How can a binder grip a surface where oily side chains sit right beside charged ones? That is the problem at this site on the carrier domain of cyclosporin synthetase SimA from Tolypocladium inflatum. Covering nonpolar groups generally helps binding, while burying a charge without a partner is costly.

The target's sequence: APRNDTEIVLCEEYADILGTEVGITDNFFDMGGHSLMATKLAARLSRRLDTRVTVKEVFDKPVLADLAASIEQGS

The starting binder, a nanobody: QVQLVESGGGLVQAGGSLRLSCGASGTDVSTAVMGWYRQASGKQRELVASIYMSGFISYADSVKGRFTISRDNAKNTVYLQMNSLKPEDTAVYYCKAATIEGDYLVTYWGQGTQVTVSS

Predicted complex (target, then binder):
């Protein structure tokens, strides 16, 4: 998927899980995220984007735009 | 201003079909993630189907195989073909457009169209 699709989906899921509006440069953990939320995020992203998104990736790339770029590159 | 207008809802017997339309103005449906959501009386709004800018399509498990989302860029319209309808599909159906403007998510909703499936 193009980066814009992935960024939109991440924004929706970040906002829903964190309970607040977010921007693409926001860090999941700086916005109040914690490990249980990161697990939920990874599972929900995997379903919506039809690709494996791991909790490790959320920890490694907690800024939304960086995670989106990592997912788009897909390994 | 972005406006989304749903149409095509109505009363239909179980097993029947309806086609919902979401006409957009103020934005191109090809430059947004478009979705259909539904809300049954007394329940939370739930995602039914999405069509992404890339053309990728996702469905809720409860509608997979029965509903089809599509997009007509020339008419700036998104459709939801609903086949094999069940009473459980009764809800108000909403069209949603989601984009990134600047650094932030911007979401637009239609006013909804009622679908009622009788047994």
């Amino acid at each position: 998927a193009p980066r814009n699709d992935t960024e939109i989906v991440l924004c929706e899921e970040y906002a829903d899980i964190l309970g607040t509006e977010v921007g693409i440069t926001d860090n999941f953990f700086d916005m109040g995220g914690h490990s249980l939320m990161a697990t939920k995020l990874a599972a929900r992203l995997s379903r919506r984007l039809d690709t494996r998104v791991t909790v490790k990736e959320v920890f490694d790339k907690p800024v939304l735009a960086d995670l989106a770029a990592s997912i788009e590159q897909g390994s | 201003q972005v406006q989304l207008v749903e149409s095509g809802g109505g009363l239909v017997q179980a097993g029947g079909s309806l086609r919902l339309s979401c006409g957009a103005s103020g934005t191109d449906v090809s430059t947004a993630v478009m979705g259909w959501y539904r809300q049954a009386s007394g329940k939370q709004r739930e995602l039914v189907a999405s069509i992404y800018m890339s053309g990728f399509i996702s469905y809720a498990d409860s509608v997979k195989g029965r509903f089809t989302i599509s997009r007509d860029n020339a008419k700036n319209t998104v459709y939801l073909q609903m086949n094999s309808l069940k009473p459980e599909d009764t809800a108000v159906y909403y069209c949603k457009a989601a984009t990134i403007e600047g650094d932030y998510l911007v979401t637009y909703w239609g006013q909804g169209t009622q679908v009622t499936v009788s047994s």

Residues are numbered sequentially along each chain, not by an antibody scheme. All structures and outcomes here are predicted, not measured.

At the start, the binder's CDR2 loop meets the target around Asp5 and Arg48, while CDR3 covers Ile8, Cys11, Glu12 and the loop from Val22 to Ile24. Every edit is made in the binder, and each mutant is built on and compared with the best design so far.

Does changing Leu105 to Phe in CDR3 strengthen predicted binding? No, it weakens. Like leucine, the ring rests on the target's Cys11 and Glu12, but the binder's Tyr104 leaves the target's Val22 and Gly23. New contacts form elsewhere, with the target's Arg48 and Ile8, without making up the difference.

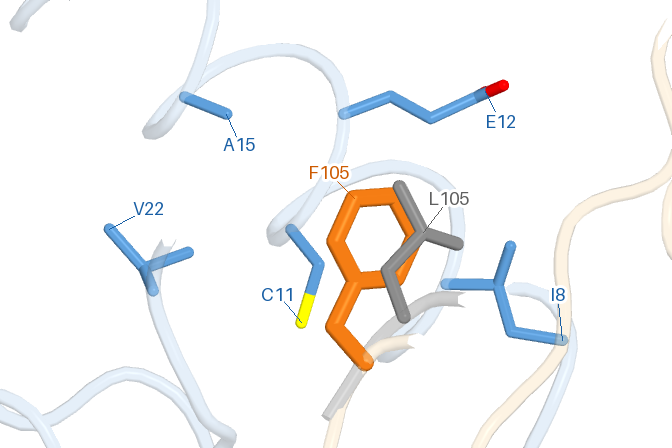
Leu105 to Phe near the target's Cys11 and Glu12, with the old side chain gray, the new one orange and target residues blue. Here and below, any dashes link polar atoms that lie close in one sampled model; the discussion ignores those that don't recur across predictions.

What's the verdict on Tyr104 to Arg together with Leu105 to Ile? Unfavorable: predicted binding is much weaker. The original CDR3 pair covers the target's Val22, Gly23, Cys11 and Glu12, whereas the mutant has no reliable placement. This result alone cannot separate the two edits.

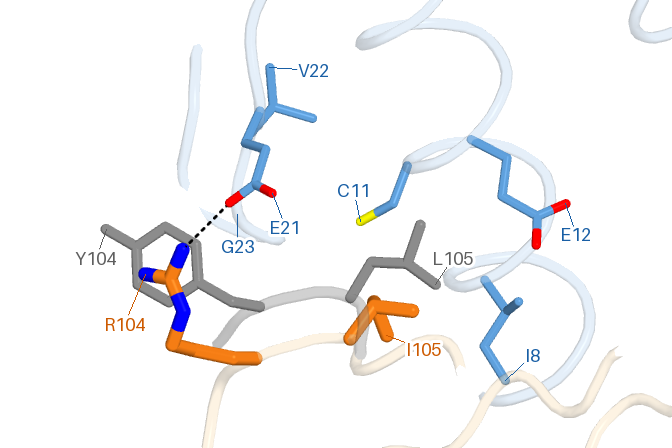
Tyr104 to Arg and Leu105 to Ile, beside the target's Cys11, Glu12, Val22 and Gly23.

True or false: with Ile100 changed to His, the nanobody is predicted to bind less tightly. True, by a wide margin, and its position becomes uncertain. In CDR3, Ile100 nestles against the target's Ile8, Cys11 and Ile24, a nonpolar patch that probably suits a polar ring poorly.

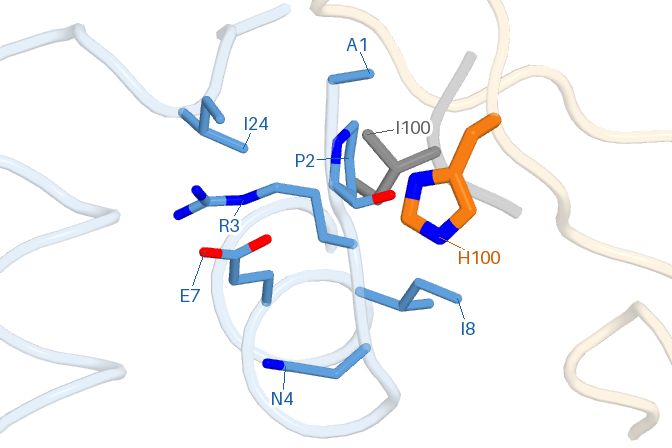
Ile100 to His, with the target's Glu7, Ile8 and Ile24.

Do Ser54 to Arg and Ala98 to Leu together enhance modelled binding? No, they reduce it sharply, leaving no dependable structure. Ser54, in CDR2, touches the target's Ala1 and Pro2 and hydrogen-bonds to its Asp5 through both backbone and side chain. Ala98, in CDR3, grazes the target's Ile8 and Glu12. Either larger replacement could cause crowding.

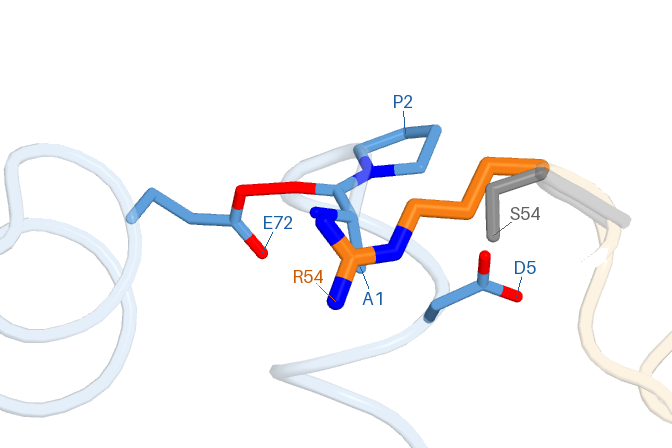
Ser54 to Arg, laid onto the earlier design's pose, near the target's Ala1, Pro2 and Asp5.

Should I prioritize Leu105 to Ile on its own? No, predicted binding falls steeply. Leucine's fit against the target's Cys11 and Glu12 gives way to an uncertain complex, so this edit is enough to do harm without Arg104. Isoleucine is just as oily but branches nearer the backbone, suggesting that shape matters here.

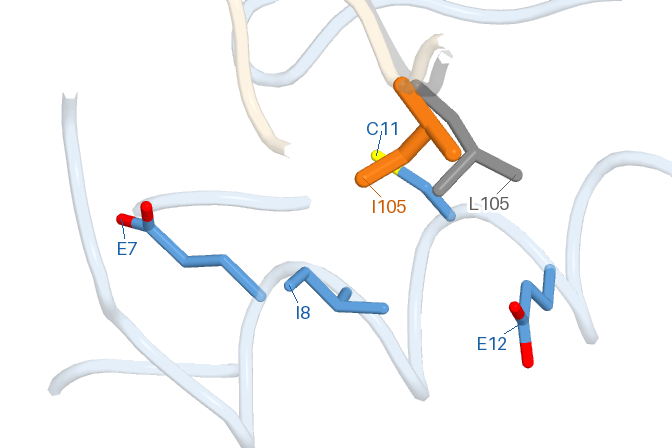
Leu105 to Ile, with the target's Ile8, Cys11 and Glu12.

Do Ser54 to Tyr and Asp103 to Gly bring about stronger predicted binding? No, it weakens. Tyr54 keeps only the backbone hydrogen bond to the target's Asp5. Gly103, in CDR3, keeps its backbone bond to the target's Ile24 but has no side chain to rest there. Either loss could outweigh the contacts gained with the target's Arg48 and Leu49.

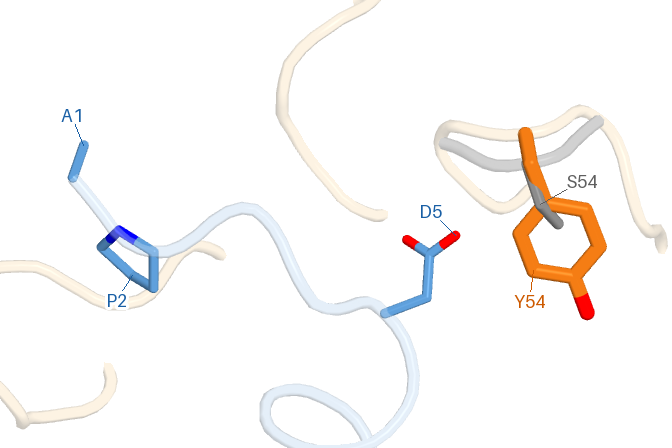
Ser54 to Tyr, beside the target's Ala1, Pro2 and Asp5.

What's the verdict on Met53 to Glu in CDR2? Unfavorable: weaker predicted binding. Methionine lies against the target's Asn4 and Asp5, and its backbone hydrogen-bonds to the latter. With glutamate, no arrangement is convincing, plausibly because two negative charges repel.

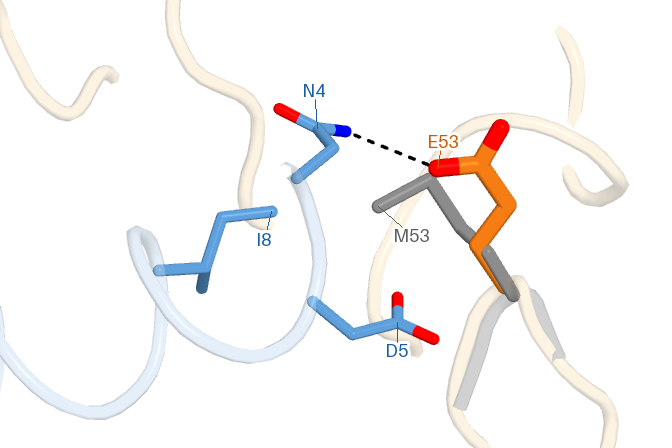
Met53 to Glu, near the target's Asn4, Asp5 and Ile8.

True or false: changing Ser54 to Leu loosens predicted binding. True, greatly, and the complex cannot be placed with confidence. Leucine cannot make serine's side-chain hydrogen bond to the target's Asp5, and it may fit badly beside that charge.

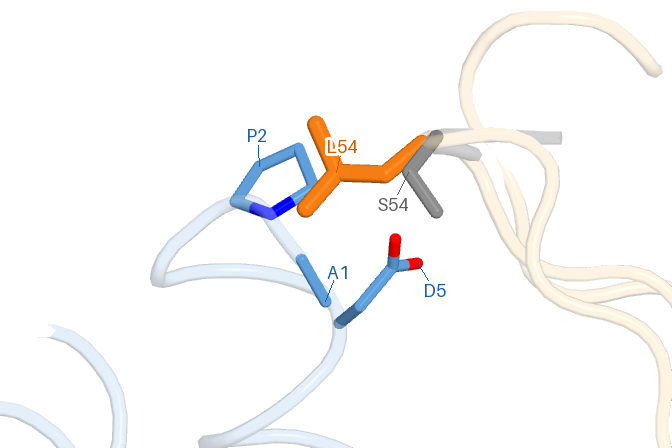
Ser54 to Leu, laid onto the earlier design's pose, with the target's Ala1, Pro2 and Asp5.

Does Met53 to His enhance computed binding? No, it reduces it. Histidine keeps both the packing and the backbone bond at the target's Asp5, but no longer reaches its Asn4. Given the glutamate result, this position may prefer a nonpolar side chain.

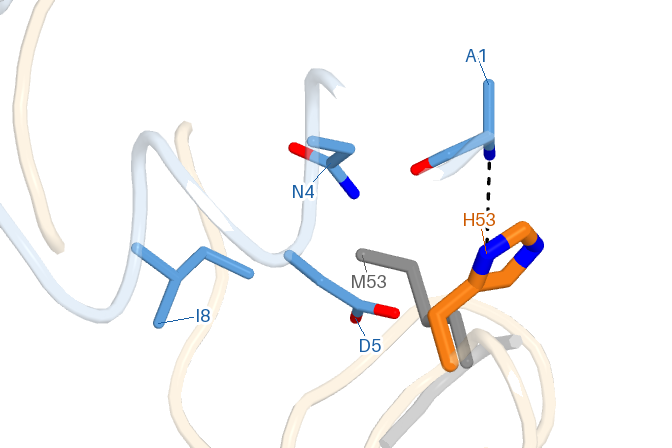
Met53 to His, with the target's Asn4, Asp5 and Ile8.

Should I prioritize Ile100 to Val combined with Asp103 to Tyr? No, predicted binding falls, and the docking is unreliable. Both original residues touch the target's Ile24. Valine may underfill that nonpolar patch, or tyrosine may disturb the backbone bond to Ile24, but neither edit is tested alone.

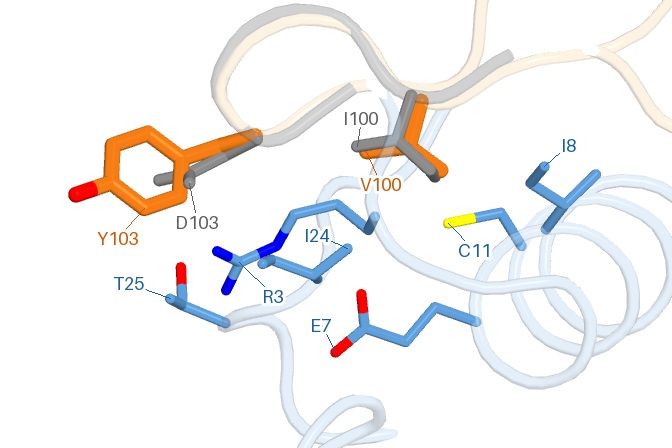
Ile100 to Val and Asp103 to Tyr, around the target's Ile8, Cys11 and Ile24.

Does pairing Ser54 to Thr with Leu105 to Phe strengthen predicted binding? No, it weakens. Threonine preserves both hydrogen bonds to the target's Asp5 and touches its Pro2, though not Ala1. Phe105 again sits on the target's Cys11 and Glu12 as the binder's Tyr104 loses its contacts. Phe105 alone is already unfavorable, so threonine may not be at fault.

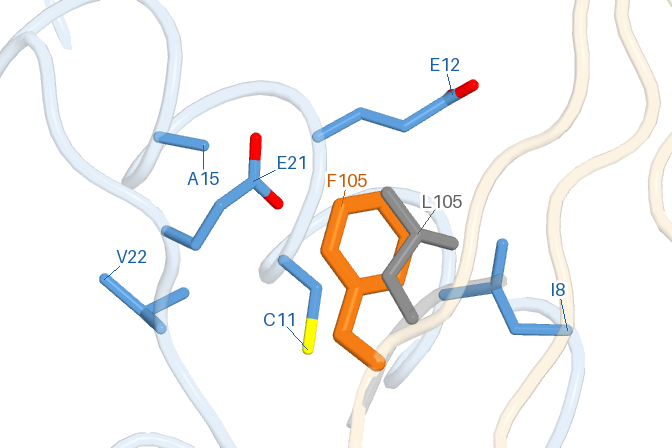
Leu105 to Phe, with the target's Cys11, Glu12 and Val22.

What's the verdict on Ala98 to Tyr? Unfavorable: much weaker predicted binding, with no settled placement. Alanine only brushes the target's Ile8 and Glu12, but the gap there is probably too narrow for a ring.

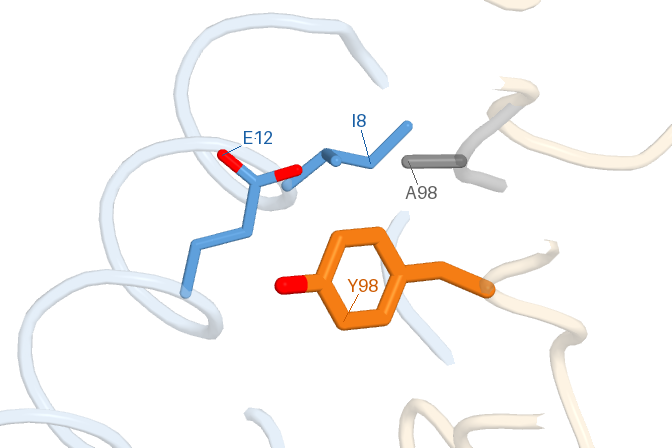
Ala98 to Tyr, next to the target's Ile8 and Glu12.

True or false: the Leu105 to Tyr mutant is predicted to bind less tightly. True, far less. No trustworthy arrangement replaces leucine's packing on the target's Cys11 and Glu12. Phenylalanine fares less badly, so the added hydroxyl may be hard to accommodate.

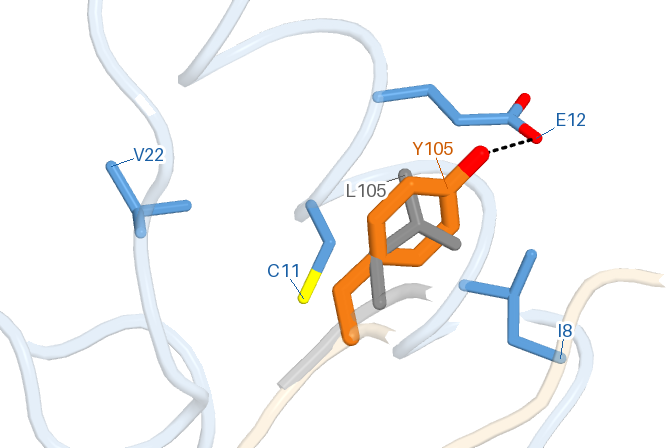
Leu105 to Tyr, among the target's Ile8, Cys11, Glu12 and Val22.

Does Leu105 to His enhance predicted binding? No, it reduces it severely, and the complex is again uncertain. The spot over the target's Cys11 and Glu12 seems to call for both leucine's shape and its nonpolar character.

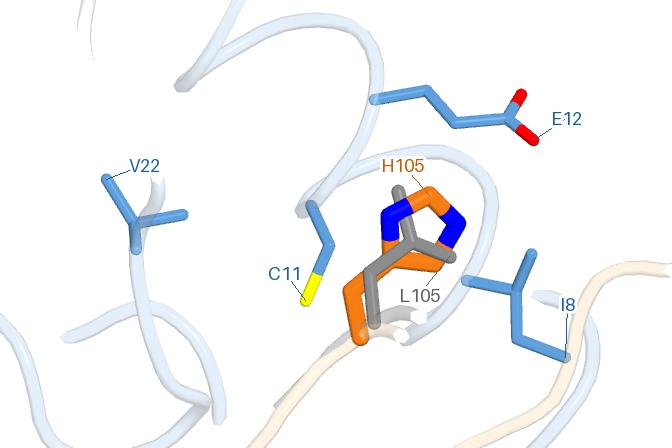
Leu105 to His, facing the target's Ile8, Cys11, Glu12 and Val22.

Should I prioritize Met53 to Ile with Phe56 to Arg, both in CDR2? Yes, predicted binding rises, and both edits carry forward. Isoleucine keeps methionine's contacts with the target's Asn4 and Asp5. Position 56 trades a ring lying against the target's Asp50 for a hydrogen bond to the backbone of its Arg48. A positive charge may suit that spot, though the credit cannot be divided between the edits.

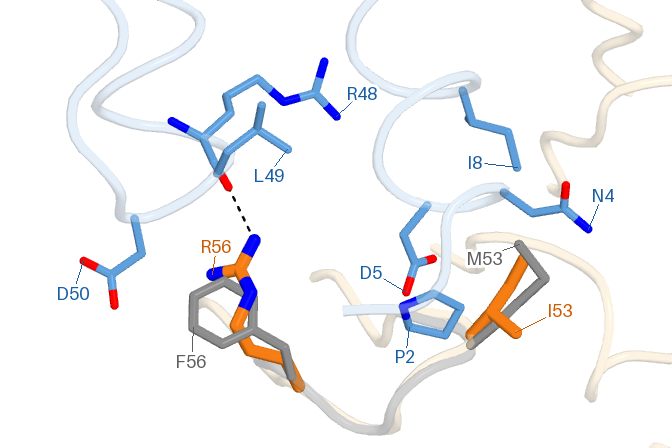
Met53 to Ile and Phe56 to Arg, with the target's Asn4, Asp5, Arg48 and Asp50.

Does Leu105 to Phe bring about stronger predicted binding in this new background? No, it weakens. Phe105 keeps the target's Cys11 and Glu12 and adds packing and a backbone hydrogen bond at its Val22, while the binder's Tyr104 loses the target's Gly23. These contacts do not readily explain the drop.

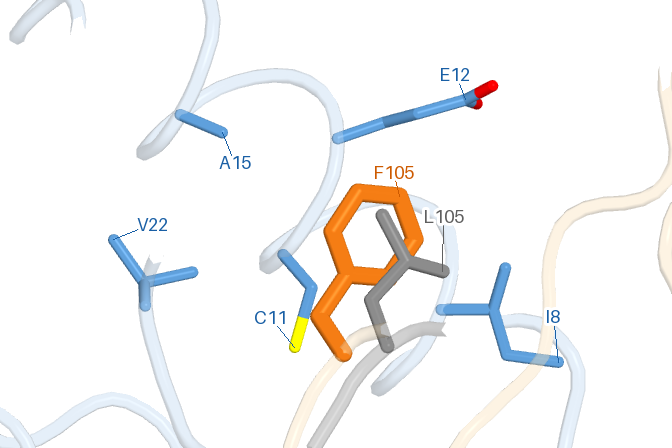
Leu105 to Phe, near the target's Cys11, Glu12, Ala15 and Val22.

What's the verdict on Ser54 to Ala? Indifferent: predicted binding hardly changes, and serine stays. Alanine retains the backbone bond to the target's Asp5 but gives up the side-chain bond and the contacts with its Ala1 and Pro2. The hydroxyl thus looks dispensable, and leucine's earlier trouble more likely lies in its bulk or shape.

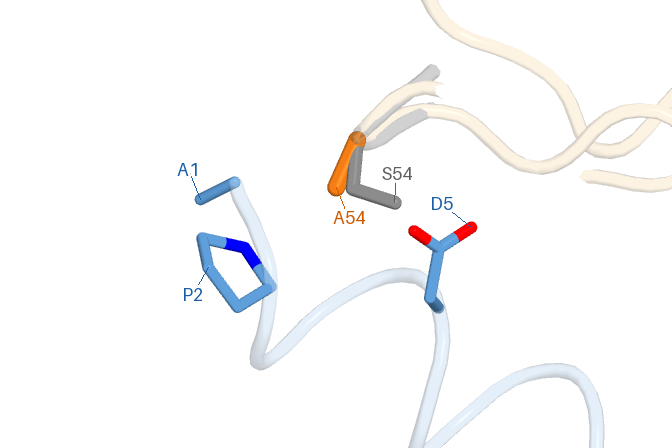
Ser54 to Ala, beside the target's Ala1, Pro2 and Asp5.

True or false: changing Tyr104 to Leu loosens predicted binding. False; it tightens, and the edit is kept. Leucine only skims the target's Val22 and Gly23, where tyrosine packs. Elsewhere the binder's Leu47 and Tyr52 engage the target's Arg48 and its Arg56 reaches the target's Leu49, although its Ile53 leaves the target's Asn4. The smaller side chain may let the whole nanobody settle more favorably.

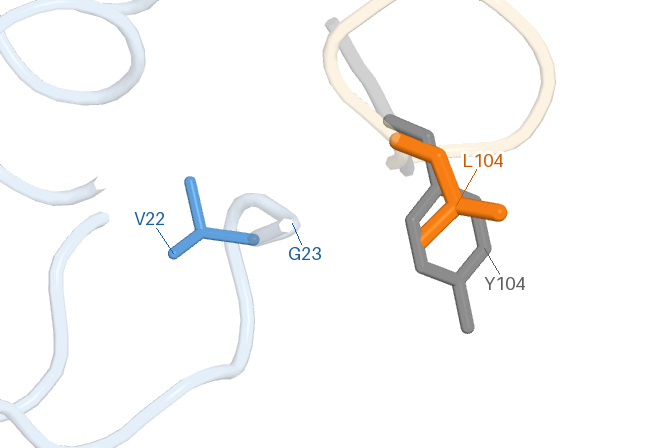
Tyr104 to Leu, with the target's Val22 and Gly23.

Does Ser58 to Tyr in CDR2 enhance predicted binding? Yes, and the edit is kept. Serine makes no lasting contact, whereas tyrosine lies against the target's Arg47 and Arg48. Aromatic rings pair well with long, positively charged side chains, which probably explains the gain.

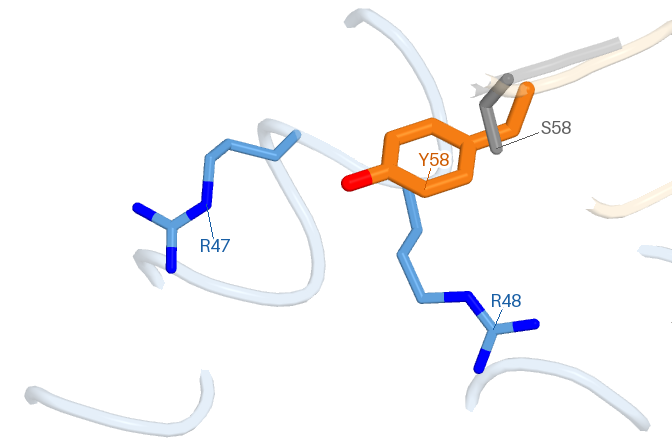
Ser58 to Tyr, beside the target's Arg47 and Arg48.

The best design overall combines Met53 to Ile, Phe56 to Arg, Ser58 to Tyr and Tyr104 to Leu. It is predicted to bind far better than the starting nanobody, with a confidently modelled interface.

Its sequence: QVQLVESGGGLVQAGGSLRLSCGASGTDVSTAVMGWYRQASGKQRELVASIYISGRIYYADSVKGRFTISRDNAKNTVYLQMNSLKPEDTAVYYCKAATIEGDLLVTYWGQGTQVTVSS

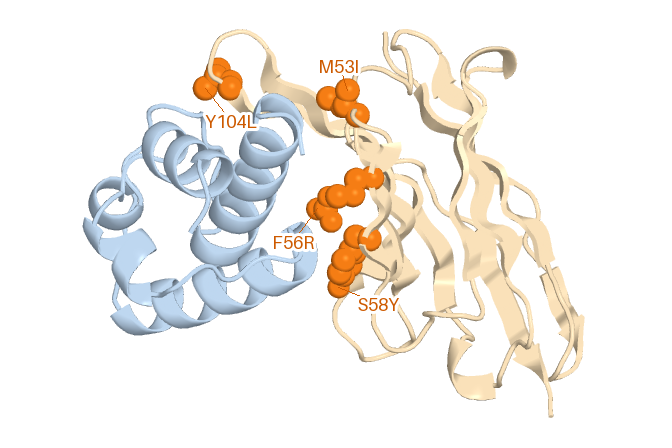
The whole final complex, with the target pale blue, the binder pale orange and side chains that differ from the start as orange spheres.

What does this target want from a binder? In CDR3, the predictions favor Ile100 on the target's Ile8 and Ile24, Leu105 on its Cys11 and Glu12, and a small Ala98 beside Glu12. The binder's Lys96 forms a salt bridge with that glutamate, and backbone bonds from positions 103 and 105 hold the target's loop. At binder position 104, leucine is preferred to tyrosine.

In CDR2, they favor a nonpolar residue at 53 and serine or alanine at 54, both with backbone bonds to the target's Asp5. Around the target's Arg47 and Arg48, they favor the binder's Tyr58 for packing, supported by framework Leu47, with Tyr52 and Arg56 hydrogen-bonding to the backbone of Arg48.

The predictions argue against bulky side chains at binder positions 54 and 98, glutamate or histidine at 53, histidine at 100, and rings or isoleucine at 105.